# Tuning a nanobody against the toxin RelE

The site on the bacterial addiction module toxin RelE poses a mixed chemical problem. Greasy and aromatic side chains lie among acids, histidines and loop backbone, so a binder must cover nonpolar surface without stranding polar groups. All structures here are computed, and every change in binding is a model's estimate, not a measurement.

RelE sequence: MKRIERTSQFKKDVKKSVRQKKNIPVLKKVVSLLASGKKLDKKYTDHKLTGEYTDCRECHLSGDWLLIYIADSKVLKLVRLGSHAELF

Starting nanobody: EVQLQASGGGFVQPGGSLRLSCAASGYTISTYVMGWFRQAPGKEREFVSAIYPDERGTTYYADSVKGRFTISRDNSKNTVYLQMNSLRAEDTATYYCAPKDVPLLLSSKKAEQYWGQGTQVTVSS

Co-folded model of the target and the binder:
């Protein structure tokens, strides 16, 4: 099970998602799977962000609601959470 | 070095249409999530649209442009397009193209090279 780290901005992003009534249980489920090193269902469209300037991966939780994260063998770092318009 | 050149801007009346083009050099866009962004005078840059490299060409749009703007890609020309219909005064801005993840880069010299000059769109009666 990887150690989970959260950026300060991710913590703020979660509070915003709660106010928007997003399905937090889905977020918790996906984070648990990623921390355990398990493969995600194809519906989450997990993939690397392109470009040489980021080590991040992107996961589509539902519709236009994205989890941006970095993972290695020991650490899962949660970077951002939100829509395309909010994150990019 | 990667270079992106947005073009196709101009003056248009409300309700009019324009098609923007973004030609890439230094890399092949077919493997990247490409985005359009815009910045009006005195405002922060905002996300407009993105197109994913998957087979279906999955797309996303800012709420303010949904149903009016269409992003597309022609891999044979290494070019991304933004078809803008039913233009409104509030669409007036400089439009930029870049890989979607460029805004995740901190304010750095490398991030700045992706934005380029952009192309001006002015919607006025």
């Amino acid at each position: 099970m990887k150690r989970i780290e959260r950026t300060s901005q991710f913590k703020k992003d979660v509070k915003k998602s709660v106010r928007q009534k997003k399905n937090i249980p889905v977020l918790k489920k996906v984070v648990s799977l990623l921390a355990s090193g398990k493969k995600l269902d194809k519906k989450y469209t997990d993939h690397k962000l392109t470009g040489e300037y980021t080590d991040c991966r992107e996961c589509h939780l539902s519709g236009d609601w994205l989890l941006i994260y970095i993972a290695d063998s020991k650490v899962l770092k949660l970077v951002r959470l939100g829509s395309h318009a909010e994150l990019f | 070095e990667v270079q992106l050149q947005a073009s196709g801007g101009g003056f248009v009346q409300p309700g009019g249409s324009l098609r923007l083009s973004c030609a890439a050099s230094g890399y092949t866009i077919s493997t990247y999530v490409m985005g359009w962004f815009r910045q009006a005078p005195g405002k922060e840059r905002e996300f407009v649209s993105a197109i994913y490299p998957d087979e279906r060409g999955t797309t996303y749009y800012a709420d303010s442009v949904k149903g009016r703007f269409t992003i597309s890609r022609d891999n044979s020309k290494n070019t991304v397009y933004l078809q803008m219909n039913s233009l409104r005064a509030e669409d007036t801005a400089t439009y930029y193209c870049a890989p979607k993840d460029v805004p995740l880069l901190l304010s750095s010299k490398k991030a700045e090279q992706y934005w380029g000059q952009g192309t001006q769109v002015t919607v006025s009666s």

Numbering runs sequentially along each chain, not by an antibody scheme. Mutations are always in the binder, and the residues they touch are RelE's. At the start, framework residues F37, F47 and Y60 meet RelE around H60, H84 and F88, with CDR2 and CDR3 supplying most other contacts. Each candidate is built on the template, the best design so far.

1. P103G/L106Y/Q113K alters CDR3, where P103 rests on RelE F88, L106 has no lasting partner and Q113 grazes RelE Y53. The binder bearing these mutations is predicted to stick better than the starting design, and becomes the template. Y106 lies against RelE V79, while binder L105 leaves Y53 and forms backbone hydrogen bonds to RelE R80 and L87. Glycine may free the loop to settle there, though no mutation is tested alone.

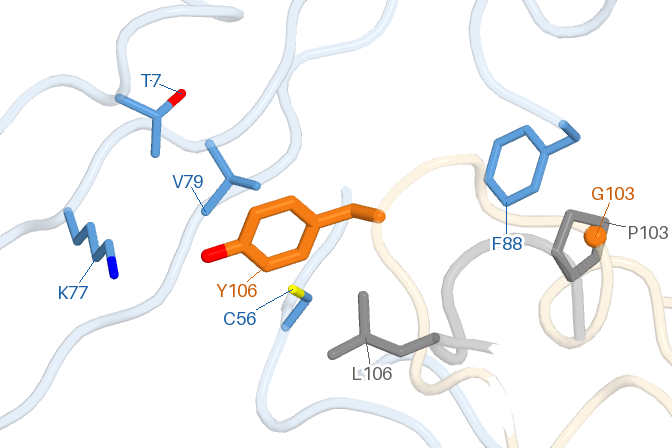
L106Y and P103G near RelE C56, V79 and F88, with the old binder laid onto the new pose, old side chains gray, new ones orange and target residues blue. In every panel, a dashed line is a polar contact in that particular model; the description keeps to bonds found in a majority of the models.

2. Y32N/L104S/Y114V changes CDR1's Y32, which touches RelE T50, and CDR3's L104 and Y114, which cover RelE I68 and F88, and Y53, respectively. In predicted binding, this is a long step backward. The pose shifts, S104 loses I68, V114 is unengaged and the L105 backbone bonds vanish. The smaller CDR3 side chains probably cover too little nonpolar surface.

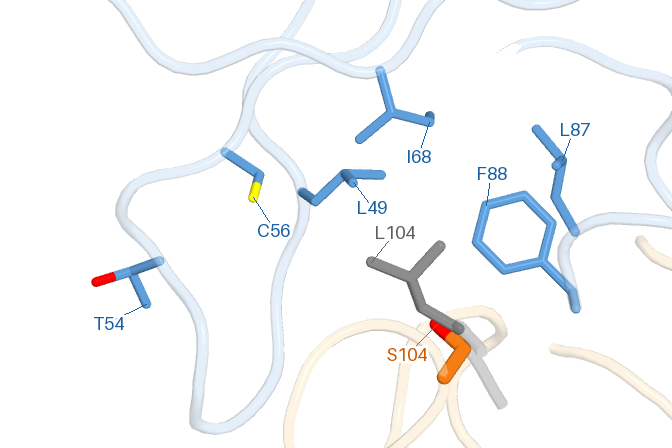
L104S with RelE L49, I68, L87 and F88.

3. Y32N/A111I again replaces the tyrosine on RelE T50, along with a CDR3 alanine that only brushes RelE Y53. Should the binder carry both, its affinity is expected to rise, so this becomes the template. N32 hardly reaches T50, but I111 and binder D101 now press on Y53, and binder Y114 hydrogen-bonds to RelE E52. Isoleucine plausibly fills space beside the ring. Y32N was evidently not enough by itself to cause the previous loss.

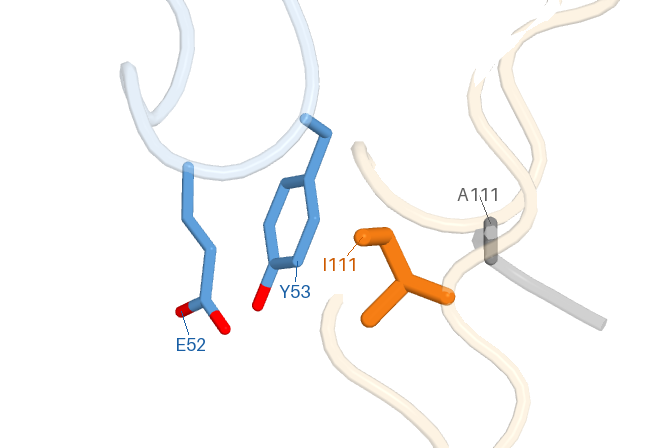
A111I beside RelE E52 and Y53.

4. I111A/K113D changes the isoleucine on RelE Y53 and a lysine that, in this template, forms a salt bridge with RelE E52. This binder is predicted to hold less tightly than the template. A111 only skims Y53, binder D101 leaves that ring, and D113 finds no partner. Lost packing and an acid placed near an acid could both contribute.

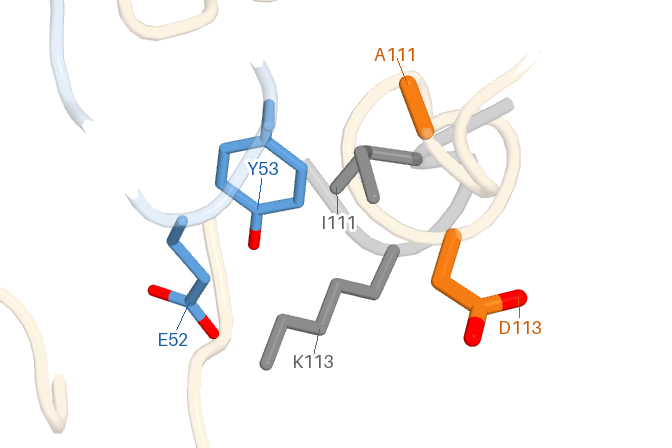
I111A and K113D with RelE E52 and Y53.

5. G103L/Y106R replaces the glycine skirting RelE L87 and F88 and the tyrosine lying on RelE C56 and V79. For computed binding, it is a major setback. L103 adds no real contact, R106 is unengaged, and L105 loses its backbone bonds. Arginine seems ill suited to that nonpolar patch, and leucine may restrict the loop.

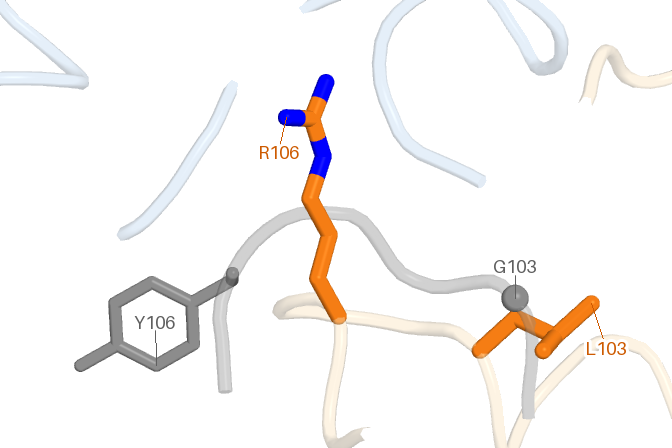
Y106R and G103L, with the old binder laid onto the new pose and no target residue close enough to draw.

6. Y27F/Y52E/K109T spans all three CDRs. Y27 grazes RelE Y53 and K109 leans on it, while Y52 hydrogen-bonds to RelE E58 and H84 and nestles against H60 and H84. With these mutations, predicted affinity falls sharply. E52 of the binder scarcely reaches H60, and F27 and T109 make no lasting contact. A likely cause is trading a hydrogen-bonding ring for a negative charge near RelE E58.

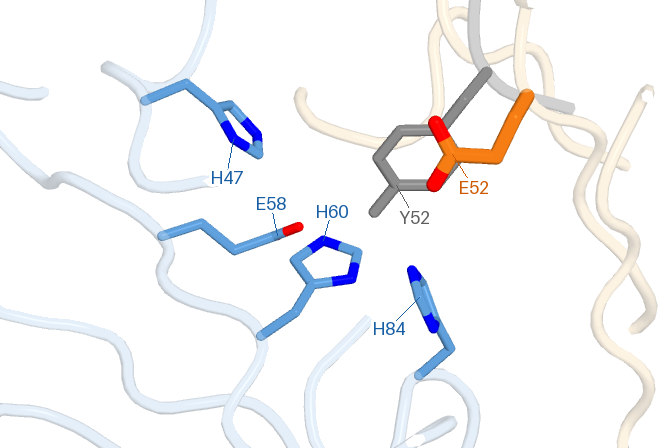
Y52E among RelE H47, E58, H60 and H84.

7. Y52N/D101F/Y106P changes the tyrosines at RelE E58 and V79, plus CDR3's D101. That aspartate touches RelE L49 and Y53 and hydrogen-bonds to the side chain and backbone of T50, despite lying near the like-charged E58. The candidate is predicted to bind far more weakly. No reliable pose emerges, so new contacts cannot be read, but phenylalanine cannot make the aspartate's side-chain bonds.

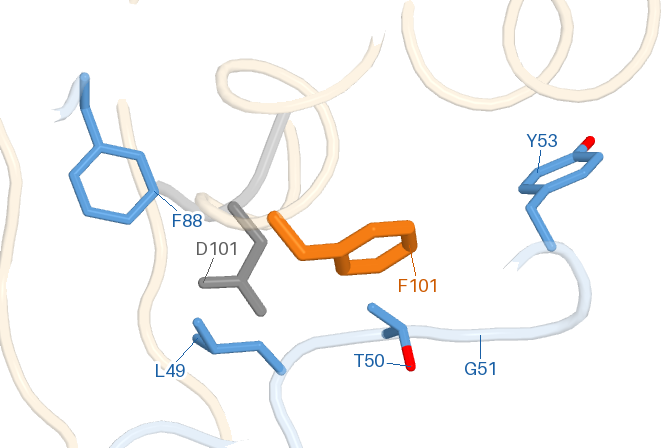
D101F with RelE L49, T50, Y53 and F88.

8. Y52A/D101L/Y106Q revisits the same positions, which face RelE E58, T50 and V79. In modelled binding, it is a large step down, and the model cannot place the binder with confidence. Both rings and the carboxylate go together, so their contributions cannot be separated.

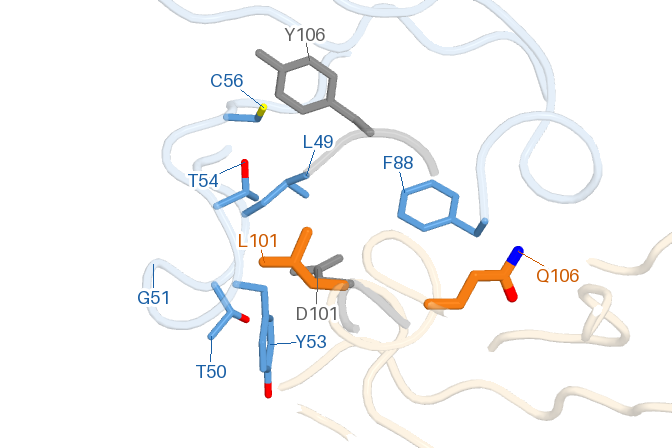
D101L and Y106Q laid onto the template's pose, near RelE L49, T50, Y53 and C56.

9. K100R/Y106R changes the tyrosine on RelE C56 and V79 and a CDR3 lysine that pairs with RelE E58 while lying along H84 and F88. Should the binder carry these, its affinity is expected to drop. R100 keeps the salt bridge and hydrogen-bonds to H84, but R106 again finds no partner, and the L105 bond to RelE R80 disappears. Position 106 is thus the likelier culprit.

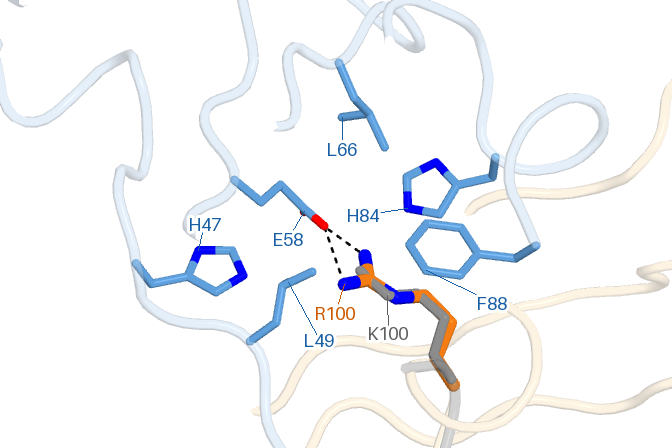
K100R with RelE E58, H84 and F88.

10. P99H/G103E/I111L replaces two CDR3 residues touching RelE Y53 and the glycine near L87 and F88. This binder is predicted to stick far less well, with no trustworthy pose. Contacts cannot explain the result, although changing both a proline and a glycine could reshape the loop.

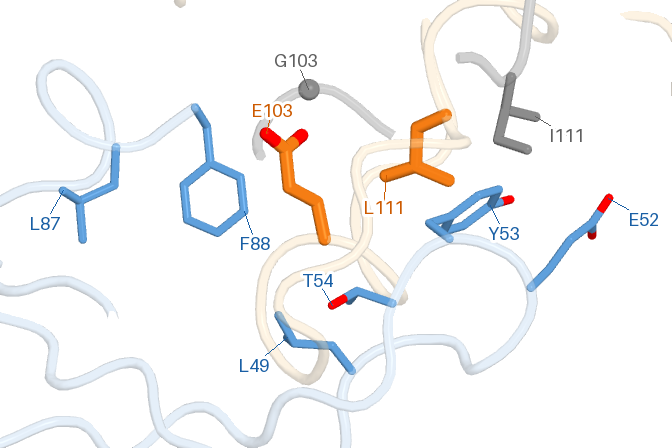
I111L and G103E laid onto the template's pose, near RelE Y53, L87 and F88.

11. Y27I/L104Q/I111L alters two neighbors of RelE Y53 and the leucine set against RelE T54, I68 and F88. Predicted binding takes a large step backward. In a shifted pose, Q104 touches Y53 and F88 but not I68, and neither I27 nor L111 engages. A polar amide probably suits the leucine's niche poorly, and shape may matter as much as greasiness at 111.

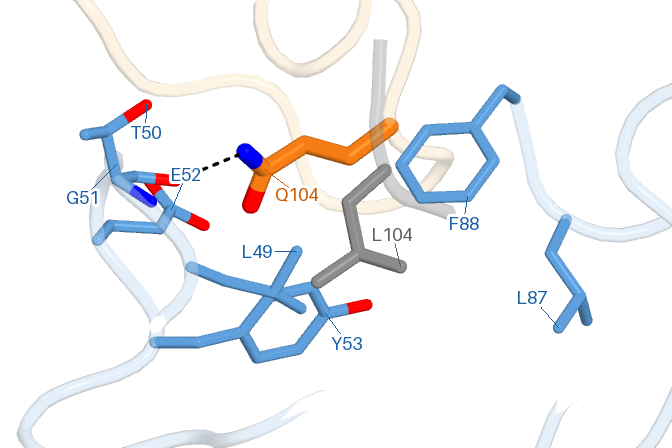
L104Q with RelE L49, Y53, L87 and F88.

12. K100L/L105T/Y114I changes the lysine paired with RelE E58, the leucine on L87 and F88, and the tyrosine that touches and hydrogen-bonds to E52 and Y53. With this set, expected affinity plunges. The modelled binder moves, putting L100 against RelE I24 and P25 and T105 against K11 and V14. Presumably too little remains to hold the original site.

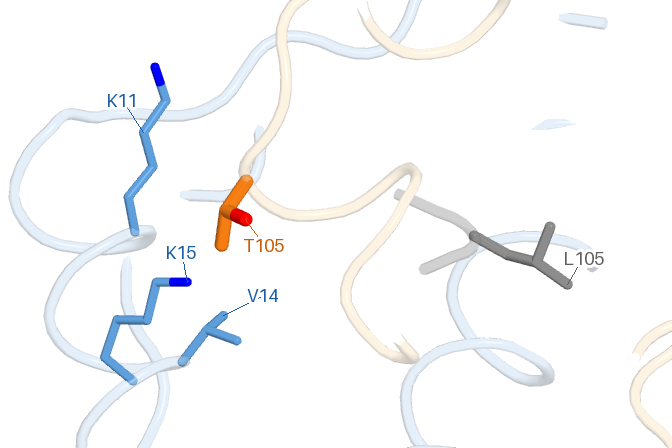
L105T near RelE K11, V14 and K15, with the old binder laid onto the new pose.

13. D101F/G103S replaces the aspartate bonded to RelE T50 and the glycine beside L87 and F88. The binder bearing them is predicted to hold far more weakly, and its placement is uncertain. Both tyrosines changed in candidate 7 are intact here, which suggests that this short stretch of CDR3 matters in its own right.

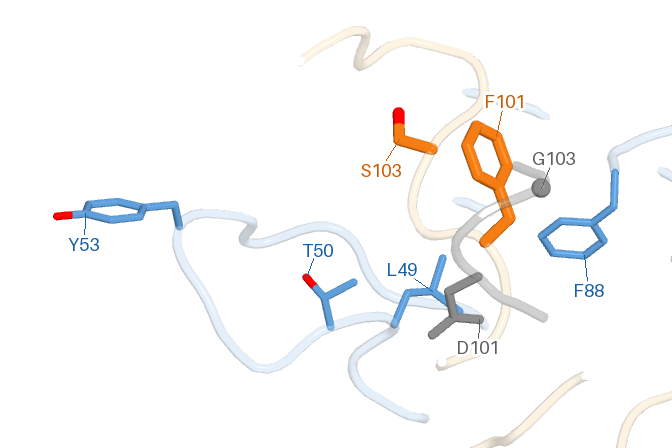
D101F and G103S with RelE L49, T50, Y53 and F88.

14. L104I/L105K alters the leucine on RelE T54, I68 and F88 and its neighbor, which lies on L87 and F88 and bonds through its backbone to R80 and L87. In computed binding, this is a step backward. K105 preserves those contacts, but I104 keeps only F88, and binder Y114 loses its bond to RelE E52. Isoleucine's earlier branching may deny it leucine's reach.

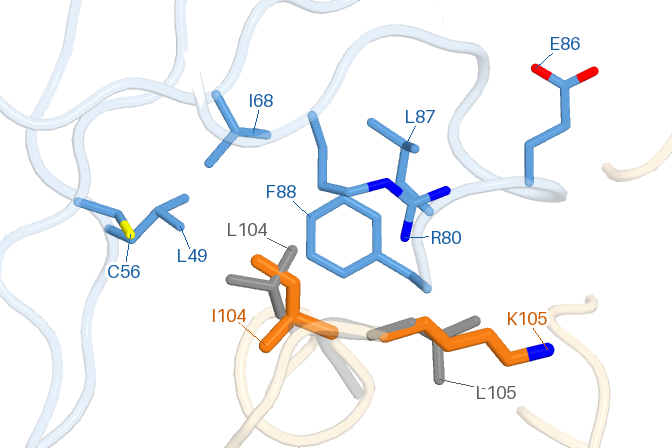
L105K and L104I with RelE I68, R80, L87 and F88.

15. Y27R/Y52F/Y114G changes the tyrosines that respectively graze RelE Y53, bond to E58 and H84, and bond to E52 and Y53. Should the binder carry all three, its affinity is expected to fall steeply. No dependable pose results. F52 lacks only a hydroxyl, but the other mutations prevent blaming that alone.

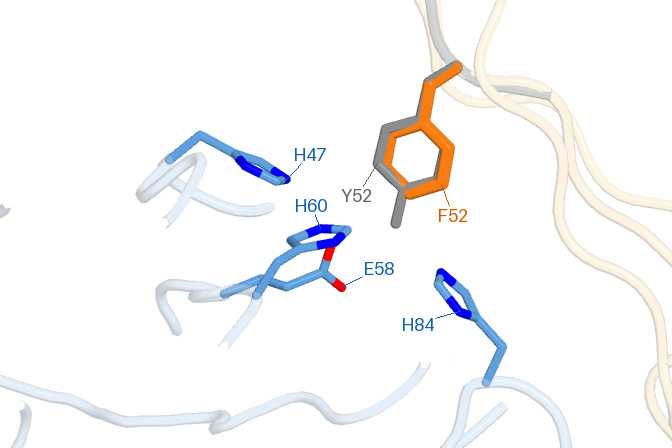
Y52F laid onto the template's pose, among RelE H47, E58, H60 and H84.

16. S107N/Y114N replaces a CDR3 serine bonded to the backbone of RelE Y53 and the tyrosine against E52 and Y53. This candidate is predicted to bind much worse. Neither asparagine engages, the pose shifts, and new hydrogen bonds elsewhere fail to compensate. Asparagine probably lacks the ring's reach and surface at 114.

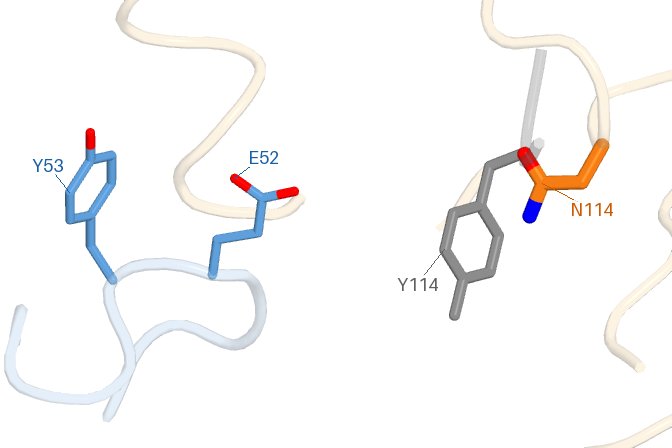
Y114N beside RelE E52 and Y53.

17. D101S/L104M/K109H changes the residues bonded to RelE T50, resting on I68 and F88, and leaning on Y53. For predicted binding, it is a large loss. S101 makes only glancing contacts, M104 keeps just F88, H109 disengages, and the binder's bonds to RelE E52 disappear. Apparently neither a small polar group nor a flexible greasy one reproduces the original fit.

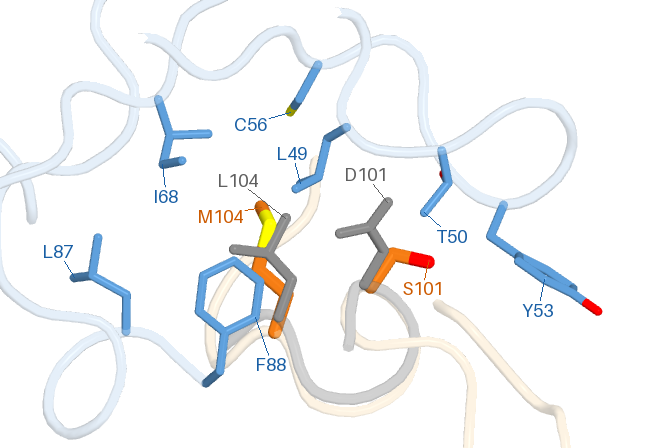
L104M and D101S with RelE T50, Y53, I68 and F88.

18. N32G/Y52E/D101M replaces the asparagine brushing RelE T50, the tyrosine bonded to E58 and H84, and the aspartate bonded to T50. With these mutations, expected affinity drops far below the template's, and the model settles on no credible pose. Removing hydrogen-bonding partners at both 52 and 101 is a plausible cause.

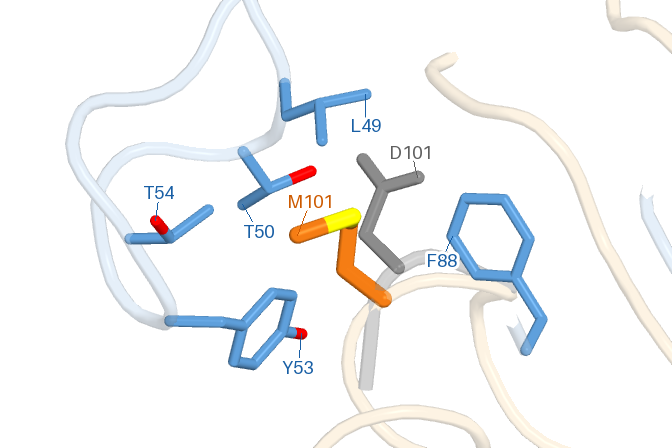
D101M laid onto the template's pose, near RelE L49, T50, Y53 and F88.

The best design is candidate 3, carrying Y32N/P103G/L106Y/A111I/Q113K. It has a confidently modelled interface and is predicted to bind far better than the start.

Final nanobody: EVQLQASGGGFVQPGGSLRLSCAASGYTISTNVMGWFRQAPGKEREFVSAIYPDERGTTYYADSVKGRFTISRDNSKNTVYLQMNSLRAEDTATYYCAPKDVGLLYSSKKIEKYWGQGTQVTVSS

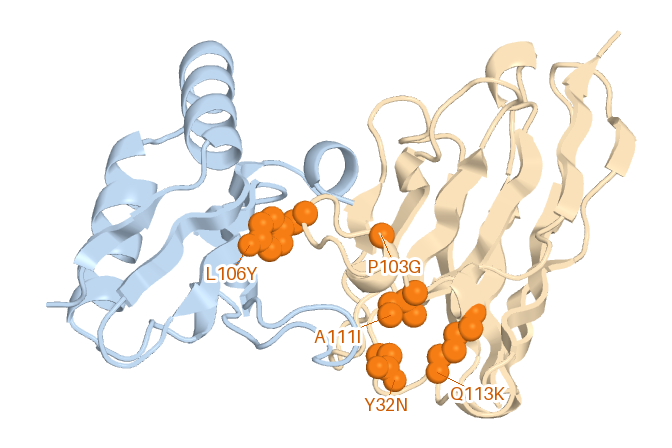
The whole final complex, with RelE pale blue, the binder pale orange and side chains that differ from the start as orange spheres.

Because mutations came in groups, each position's role is inferred. The predictions favor nonpolar cover for RelE's F88 region: binder F37 and F47, leucine at 104 reaching RelE I68, and tyrosine at 106 over C56 and V79. Glycine at 103 may help the backbone of 105 bond to RelE R80 and L87.

At RelE's polar center, they favor binder Y52 and Y60 against the histidines, a positive side chain at 100 for E58, and aspartate at 101 for T50. Around RelE E52 and Y53, they favor isoleucine at 111, lysine at 113 and tyrosine at 114.

They argue against arginine at 106, acids at 52 or 113, side chains at 103, smaller residues at 114, and replacing D101 or L104, even with something chemically similar in the leucine's case.